Side-chain edits to a minibinder against a YkgJ family cysteine cluster protein

The target was a YkgJ family cysteine cluster protein from a Phycisphaerae bacterium.

Target sequence: MAGQSPRKAFRGTRRNCSAMTNKRSALPDTTLAVCHDCGAKCCHDLVQPIDMPQTPDEVEELKWDLRYDTIRAFIRSHRWYRIVSGRCQYLDDNDRCTIYDRRPRRCREMKPIDCEQTGRFWDTMIATPEELDAYMAERERARRENRHAHRRP

Starting binder sequence: SNKEFKKAVLKILDKVIKVLKAFKNYPRIREAINMKEDLDHASDDGVEDYADEAIEFLDEIINDKKKTDEEKKIMKKLKDELLEVLNER

The predicted pose of the binder on its target:
Amino acid sequence: MAGQSPRKAFRGTRRNCSAMTNKRSALPDTTLAVCHDCGAKCCHDLVQPIDMPQTPDEVEELKWDLRYDTIRAFIRSHRWYRIVSGRCQYLDDNDRCTIYDRRPRRCREMKPIDCEQTGRFWDTMIATPEELDAYMAERERARRENRHAHRRP
Amino acid sequence: SNKEFKKAVLKILDKVIKVLKAFKNYPRIREAINMKEDLDHASDDGVEDYADEAIEFLDEIINDKKKTDEEKKIMKKLKDELLEVLNER
């Protein structure tokens, strides 16, 4: 069966996996079955932690990545991440993980809050160079306003 | 100096973590520890951006309608301390 590529990355969540609970020890194996039914959405997005861009050169490097529509950045809890859209090579034609029992730590330790299906996993999503520029400009404006507002008589 | 600035910001983050623990603000405790870790590993030239992130973090608590006025008041005092350190640079 060909043509099982995921849809292009876009902002927000899509209805896929059923919700997972935070109590992993209480979860039955149906969690895997639910993810199978959602088309393994998280296995179609490579999420990588990145450093917060601090210098103009670092901002330009991230903007270079963001020129590609398979790459987005997001911020969650004051940490920055890059998403690279693409299909994990260990998914079979039915969107099942062929190495499920020996998944890497990153996959084994996914929590409901990390799940792309169960809600908003990001605080800020940045998909284009223009959106990064806008974010950085707004952040600088807020910094200046906070410093001015702090001056008391 | 940048080294003294970094030390001052780290000290304020330690106070923030202590207050979060006192008010049992468990989700925010992990975030604050992560911010301290990131700041600790930052270059001395990069500390200002992390101090600004800490200000934003404190504002999130101060503006959270689910938090007590007591917690918010203490966090506002810590935000003021952080801004004073930033403005003296």

All structures and binding outcomes described here were computed, and none was measured experimentally.

1. As long as Asp49→Glu, Asp59→Gln and Glu84→Asp were included, the binder was predicted to fall far short of the baseline, initially the starting design. In helix 3, Asp49 had hydrogen-bonded to target Gln54 and formed a salt bridge with target Arg143. The longer glutamate lost both and paired with target Arg139 instead. Binder Gln59 remained peripheral, and Asp84 gained a hydrogen bond to target His150. No edit could be blamed individually.

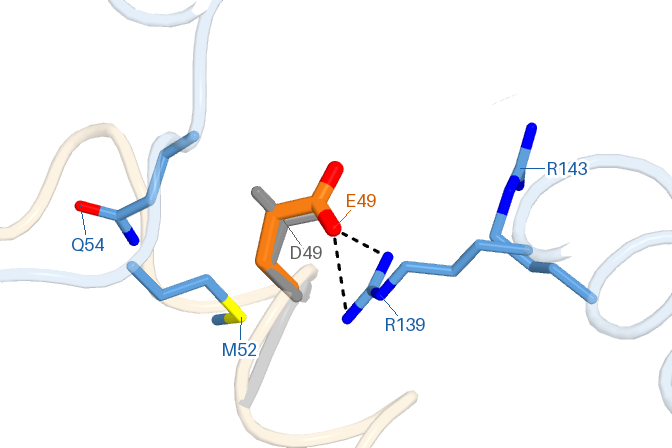
Asp49→Glu near target Met52, Gln54, Arg139 and Arg143, with the old side chain gray, the new one orange and target residues blue. These views use one predicted model apiece and draw its polar contacts as dashes; the text counts only contacts that most of the models share.

2. Asp49→Thr alone was flagged for a large predicted loss of affinity. Threonine preserved the packing and hydrogen bond with target Gln54 but, being neutral, could not form the salt bridge to target Arg143. This suggested that the charge at binder position 49 mattered.

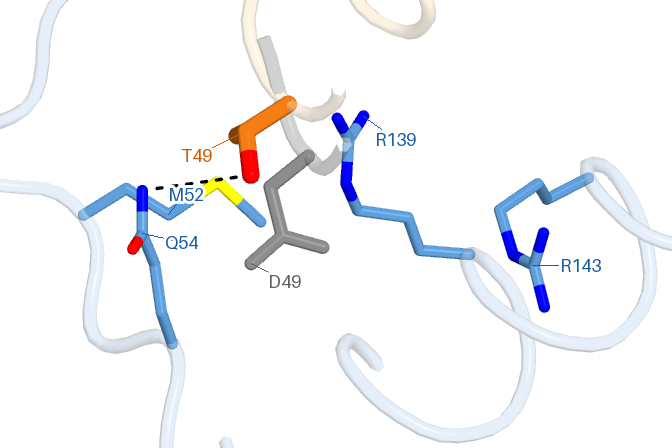
Asp49→Thr beside target Met52, Gln54, Arg139 and Arg143.

3. Tyr50→Leu rendered the binder much less potent than the baseline in the predictions. The tyrosine, in helix 3, had packed against target Met52, a favorable pairing of an aromatic ring with a sulfur-containing side chain. The leucine variant could not be placed reliably on the target, so its contacts were unknown.

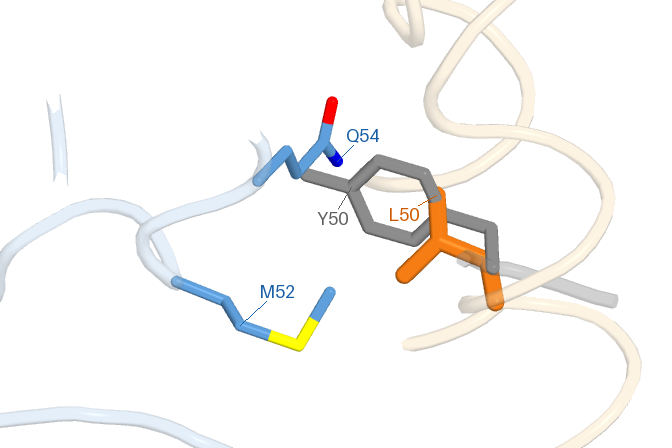
Tyr50→Leu with target Met52 and Gln54.

4. Our calculations indicated that Tyr50→Glu, Asp52→Glu and Glu53→Tyr together strongly disfavored complex formation. The original helix 3 residues had reached target Met52, His78, Arg139, Arg143 and Arg147. No dependable binding geometry emerged, leaving the contribution of each edit unresolved.

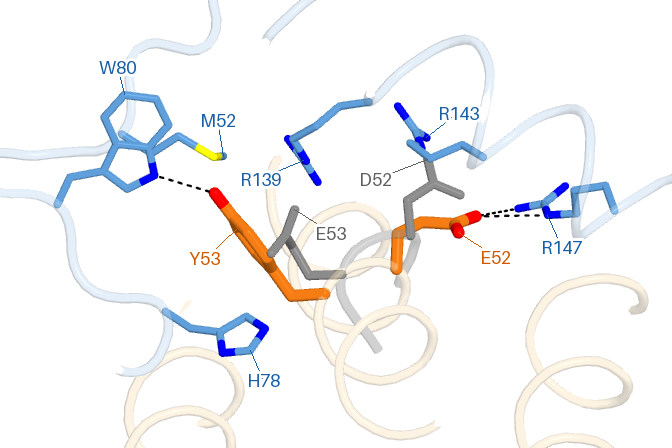
Glu53→Tyr and Asp52→Glu among target Met52, His78, Trp80, Arg139, Arg143 and Arg147.

5. Once Asp49→Gln was made, the binder was expected to grip the target more loosely than the baseline did. Glutamine lay against target Met52 and Gln54 and hydrogen-bonded to the latter's backbone, while neighboring binder residues gained contacts. These additions apparently did not make up for the missing salt bridge to target Arg143.

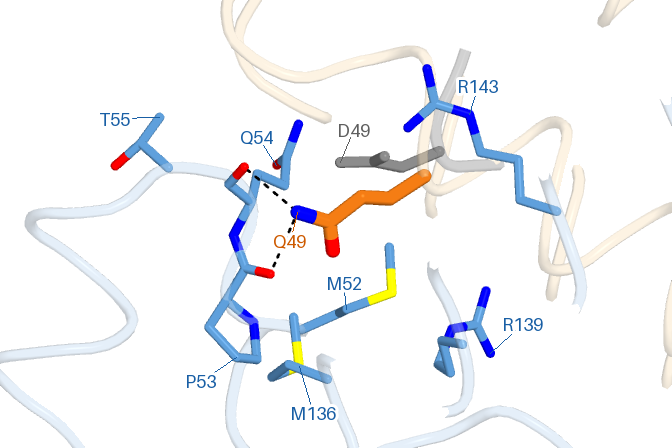
Asp49→Gln near target Met52, Gln54, Arg139 and Arg143.

6. With Glu53→Asn, the binder ranked above the baseline in predicted affinity. In helix 3, the glutamate had touched target Met52, hydrogen-bonded to His78 and formed a salt bridge with Arg139. Asparagine instead rested against target His78 and hydrogen-bonded to Arg139. Binder Glu56 took over the salt bridge, while binder Asp49 and Glu48 gained packing on target Met52 and Arg143, respectively. The shorter, neutral amide may have let its acidic neighbors settle more favorably. This design became the baseline.

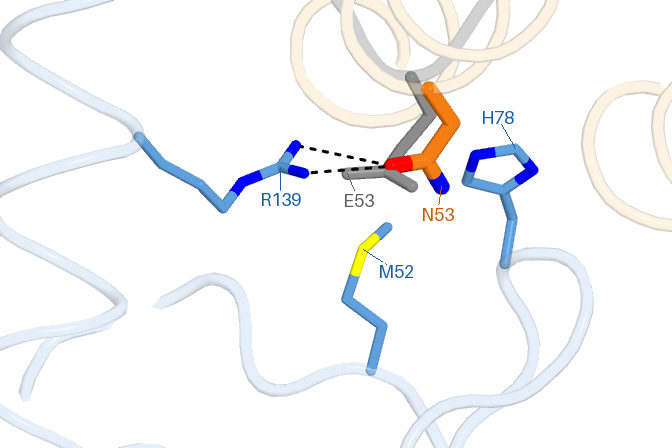
Glu53→Asn with target Met52, His78 and Arg139.

7. A binder carrying Asp49→Ser, Asn53→Asp and Glu84→Asp was predicted to underperform the new baseline by a wide margin. Ser49 retained only packing against target Gln54, losing the Arg143 salt bridge. Binder Asp53 hydrogen-bonded to target His78 in place of Arg139, and Asp84 bonded to target His150. The loss at position 49 was a plausible cause, though it was not isolated.

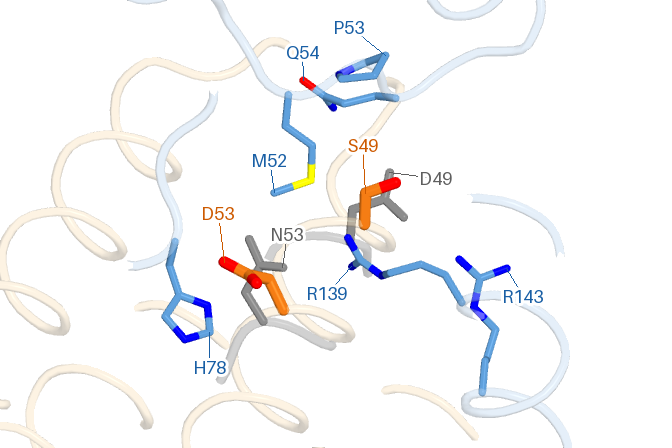
Asp49→Ser and Asn53→Asp near target Met52, Gln54, His78, Arg139 and Arg143.

8. Tyr50→Leu, now on the Asn53 background, drew a flag for a steep drop in computed affinity. Leucine made no lasting target contact where tyrosine had met target Met52, and binder Asp49 lost its salt bridge to target Arg143. The larger ring may therefore have both supplied packing and helped position its neighbor.

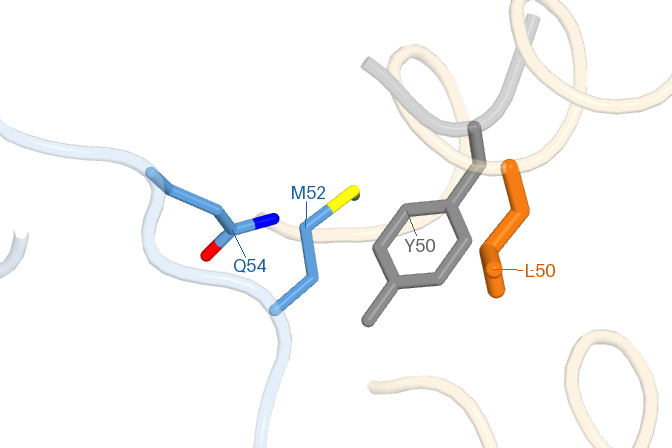
Tyr50→Leu beside target Met52 and Gln54.

9. Glu31→Lys, Glu48→Ala and Asn87→Asp left the modelled binder far less potent than the baseline. Glu31, in helix 2, had touched target Ser77. Binder Glu48 had paired with target Arg143 and Arg147, and Asn87, in helix 4, had lain against that same Arg147. Removing acids that faced an arginine-rich surface may have been costly, but the complex was too uncertain to show this.

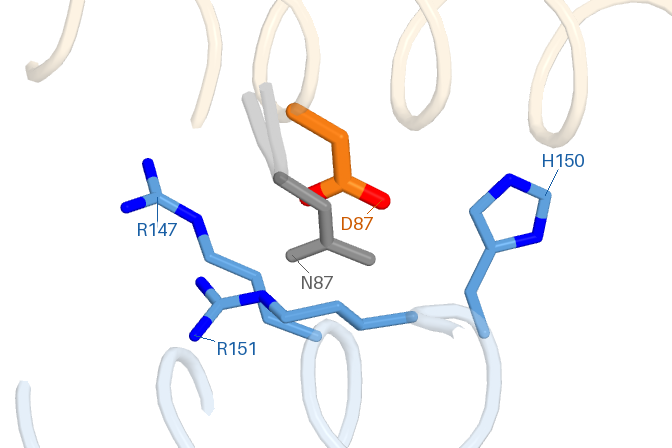
Asn87→Asp near target Arg147, His150 and Arg151.

10. The calculations indicated that Asp49→Met disfavored complex formation. Methionine packed against target Met52 and Met136 but gave up the hydrogen bond to Gln54 and the salt bridge to Arg143. Binder Glu48 also lost its hold on target Arg143. Hydrophobic contact thus seemed an inadequate replacement for this polar network.

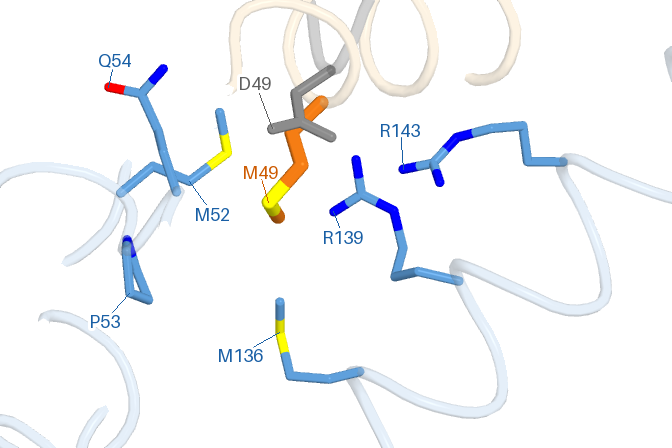
Asp49→Met among target Met52, Gln54, Met136, Arg139 and Arg143.

11. After Glu84→Lys, the binder was expected to hold the target about as tightly as the baseline did. The glutamate, in helix 4, had rested against target His150, whereas lysine found no steady partner. Tolerance of a charge reversal suggested that this position contributed little. The edit was not carried forward.

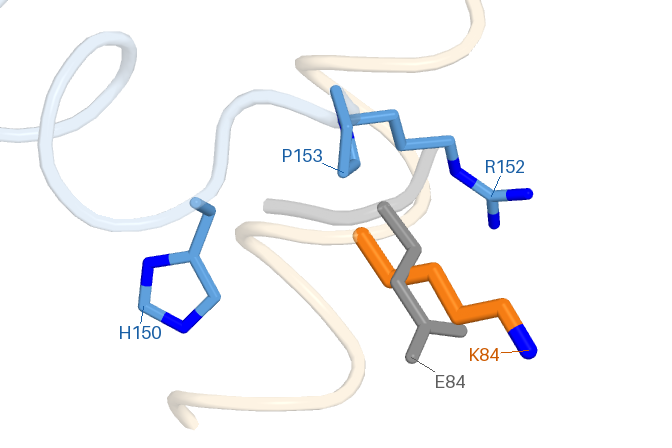
Glu84→Lys with target His150, Arg152 and Pro153.

12. With Phe57→Leu, Asn87→Phe and Glu88→Asp, the binder's predicted affinity exceeded the baseline's. Where Asn87 had touched only target Arg147, phenylalanine spread across Arg143, Asn146, Arg147 and His150, a helical surface whose arginine and histidine side chains suit an aromatic ring. In the binder's terminal loop, Asp88 packed against and hydrogen-bonded to target His150, which Glu88 had not engaged. Binder Leu57 only grazed target His78, but binder Glu31 and Glu56 gained hydrogen bonds to it. The credit could not be divided, and all three edits entered the baseline.

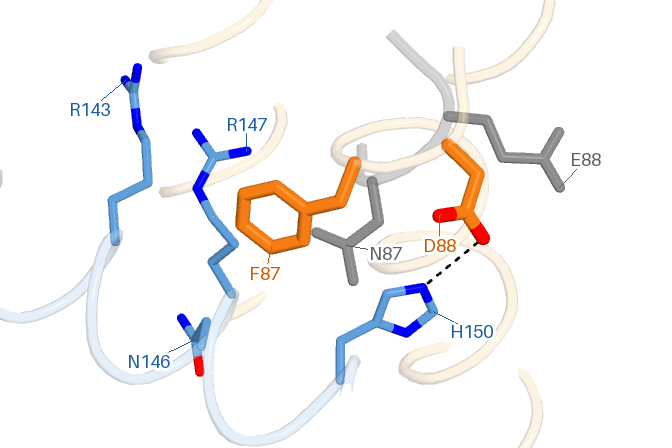
Asn87→Phe and Glu88→Asp near target Arg143, Asn146, Arg147 and His150.

13. When Glu48→Asp, Asp49→Asn and Leu83→Phe were included, predicted binding fell well below that of the updated baseline. Asp48 paired with target Arg147 in place of Arg143. Binder Asn49 kept only a hydrogen bond where the Arg143 salt bridge had been, and lost both the target Arg139 salt bridge and contact with Gln54. In helix 4, Phe83 reached target Arg147 while binder Phe87 slipped off target Arg143 and Asn146, perhaps through crowding between the rings.

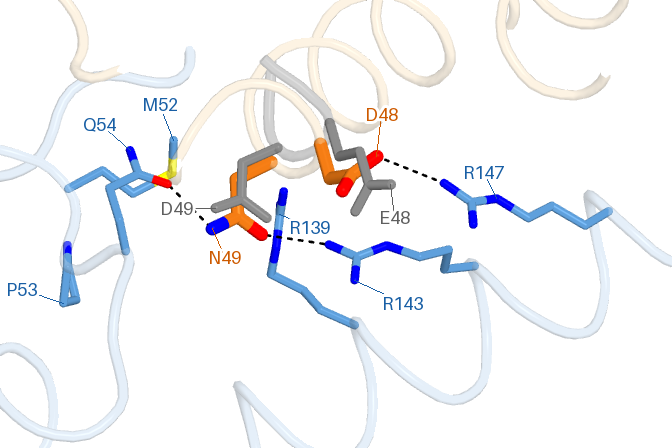
Asp49→Asn and Glu48→Asp near target Met52, Gln54, Arg139, Arg143 and Arg147.

14. Gly46→His, Asp52→Gln and Asn53→His were flagged for a major loss of predicted affinity. In the loop before helix 3, His46 still hydrogen-bonded to target Gln54, as the glycine backbone had. However, binder Gln52 lost the salt bridge to target Arg143, and His53 lost the hydrogen bond to target Arg139. Binder Glu31 also came close to the like-charged target Asp123. Any of these changes could have contributed.

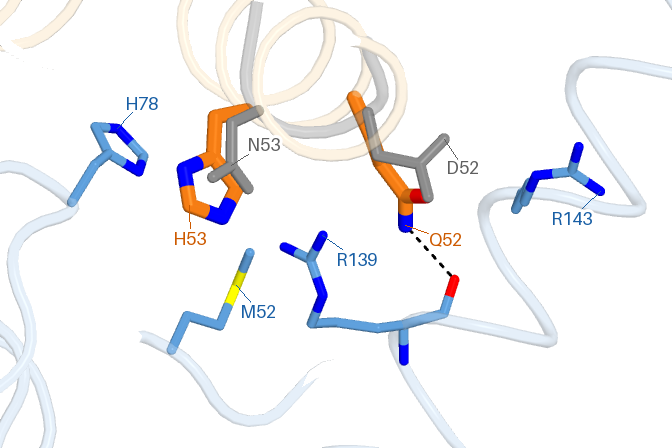
Asn53→His and Asp52→Gln with target Met52, His78, Arg139 and Arg143.

15. Asp49→His, Glu60→Leu and Leu83→Phe made the binder much less potent than the baseline, according to the predictions. His49 stayed against target Met52 and Gln54 but formed no salt bridges, and binder position 60 remained marginal. With Phe83 present, binder Phe87 again left target Arg143, and binder Asp88 released target His150. Since Phe83 only ever accompanied replacement of Asp49, its own cost remained uncertain.

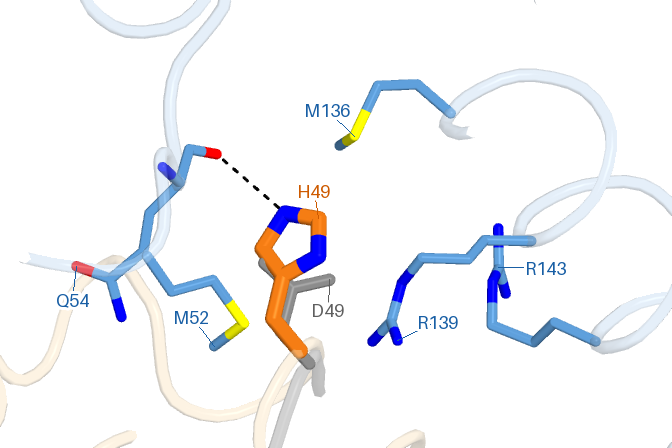
Asp49→His beside target Met52, Gln54, Met136, Arg139 and Arg143.

16. Our calculations indicated that Asp49→Ala, Glu84→Ala and Phe87→Tyr disfavored complex formation. Ala49 kept packing against target Met52 and a backbone hydrogen bond to Arg139, but lost the aspartate's salt bridges and its contact with Gln54. Binder position 84 stayed peripheral. Tyr87 hydrogen-bonded to the backbone of target Arg143 but no longer packed against that residue or His150. The contacts did not explain why the decline was milder than with several other replacements of Asp49.

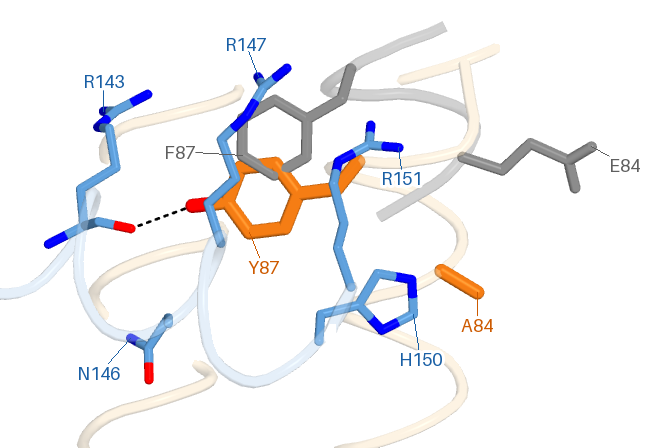
Phe87→Tyr and Glu84→Ala near target Arg143, Asn146, Arg147, His150 and Arg151.

The best design overall came from trial 12 and carried Glu53→Asn, Phe57→Leu, Asn87→Phe and Glu88→Asp. It was predicted to bind far better than the starting design, with a confidently modelled interface.

Final binder sequence: SNKEFKKAVLKILDKVIKVLKAFKNYPRIREAINMKEDLDHASDDGVEDYADNAIELLDEIINDKKKTDEEKKIMKKLKDELLEVLFDR

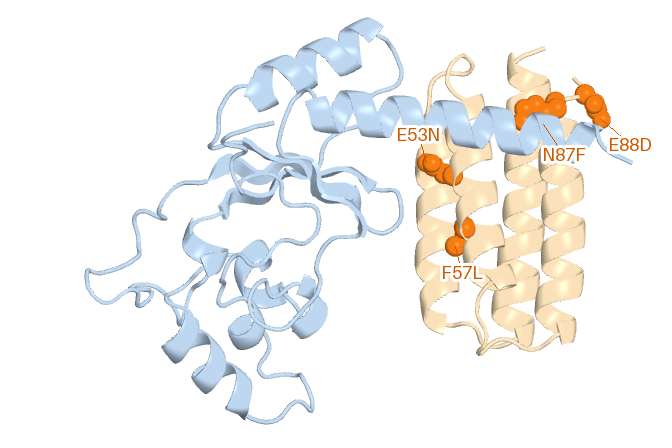
The final complex, with the target pale blue, the binder pale orange and side chains that differ from the start as orange spheres.

The predictions favored a binder whose helix 3 presented acids to the target's arginines. The clearest preference was for aspartate at binder position 49, which linked target Gln54, Arg139 and Arg143. Every replacement lacked the Arg143 salt bridge and belonged to a design with weaker predicted binding. Binder Glu48 and Asp52 also paired with target Arg143, although neither was tested alone. Position 50 favored tyrosine over leucine against target Met52. Position 53 favored a short, neutral amide over glutamate, with binder Glu56 supplying charge to target Arg139.

At the binder's C-terminal end, the predictions favored Phe87 across the target helix from Arg143 to His150 and Asp88 against His150, though these were supported only jointly with Leu57. Binder Glu37 and Asp38 paired with target Arg79 but were never varied, while position 84 tolerated even a charge reversal. The changes to avoid, on this computed evidence, were neutralizing Asp49, replacing Tyr50 with leucine and, more tentatively, lengthening Asp49, removing other acids that faced target Arg143 or placing a second aromatic ring at binder position 83.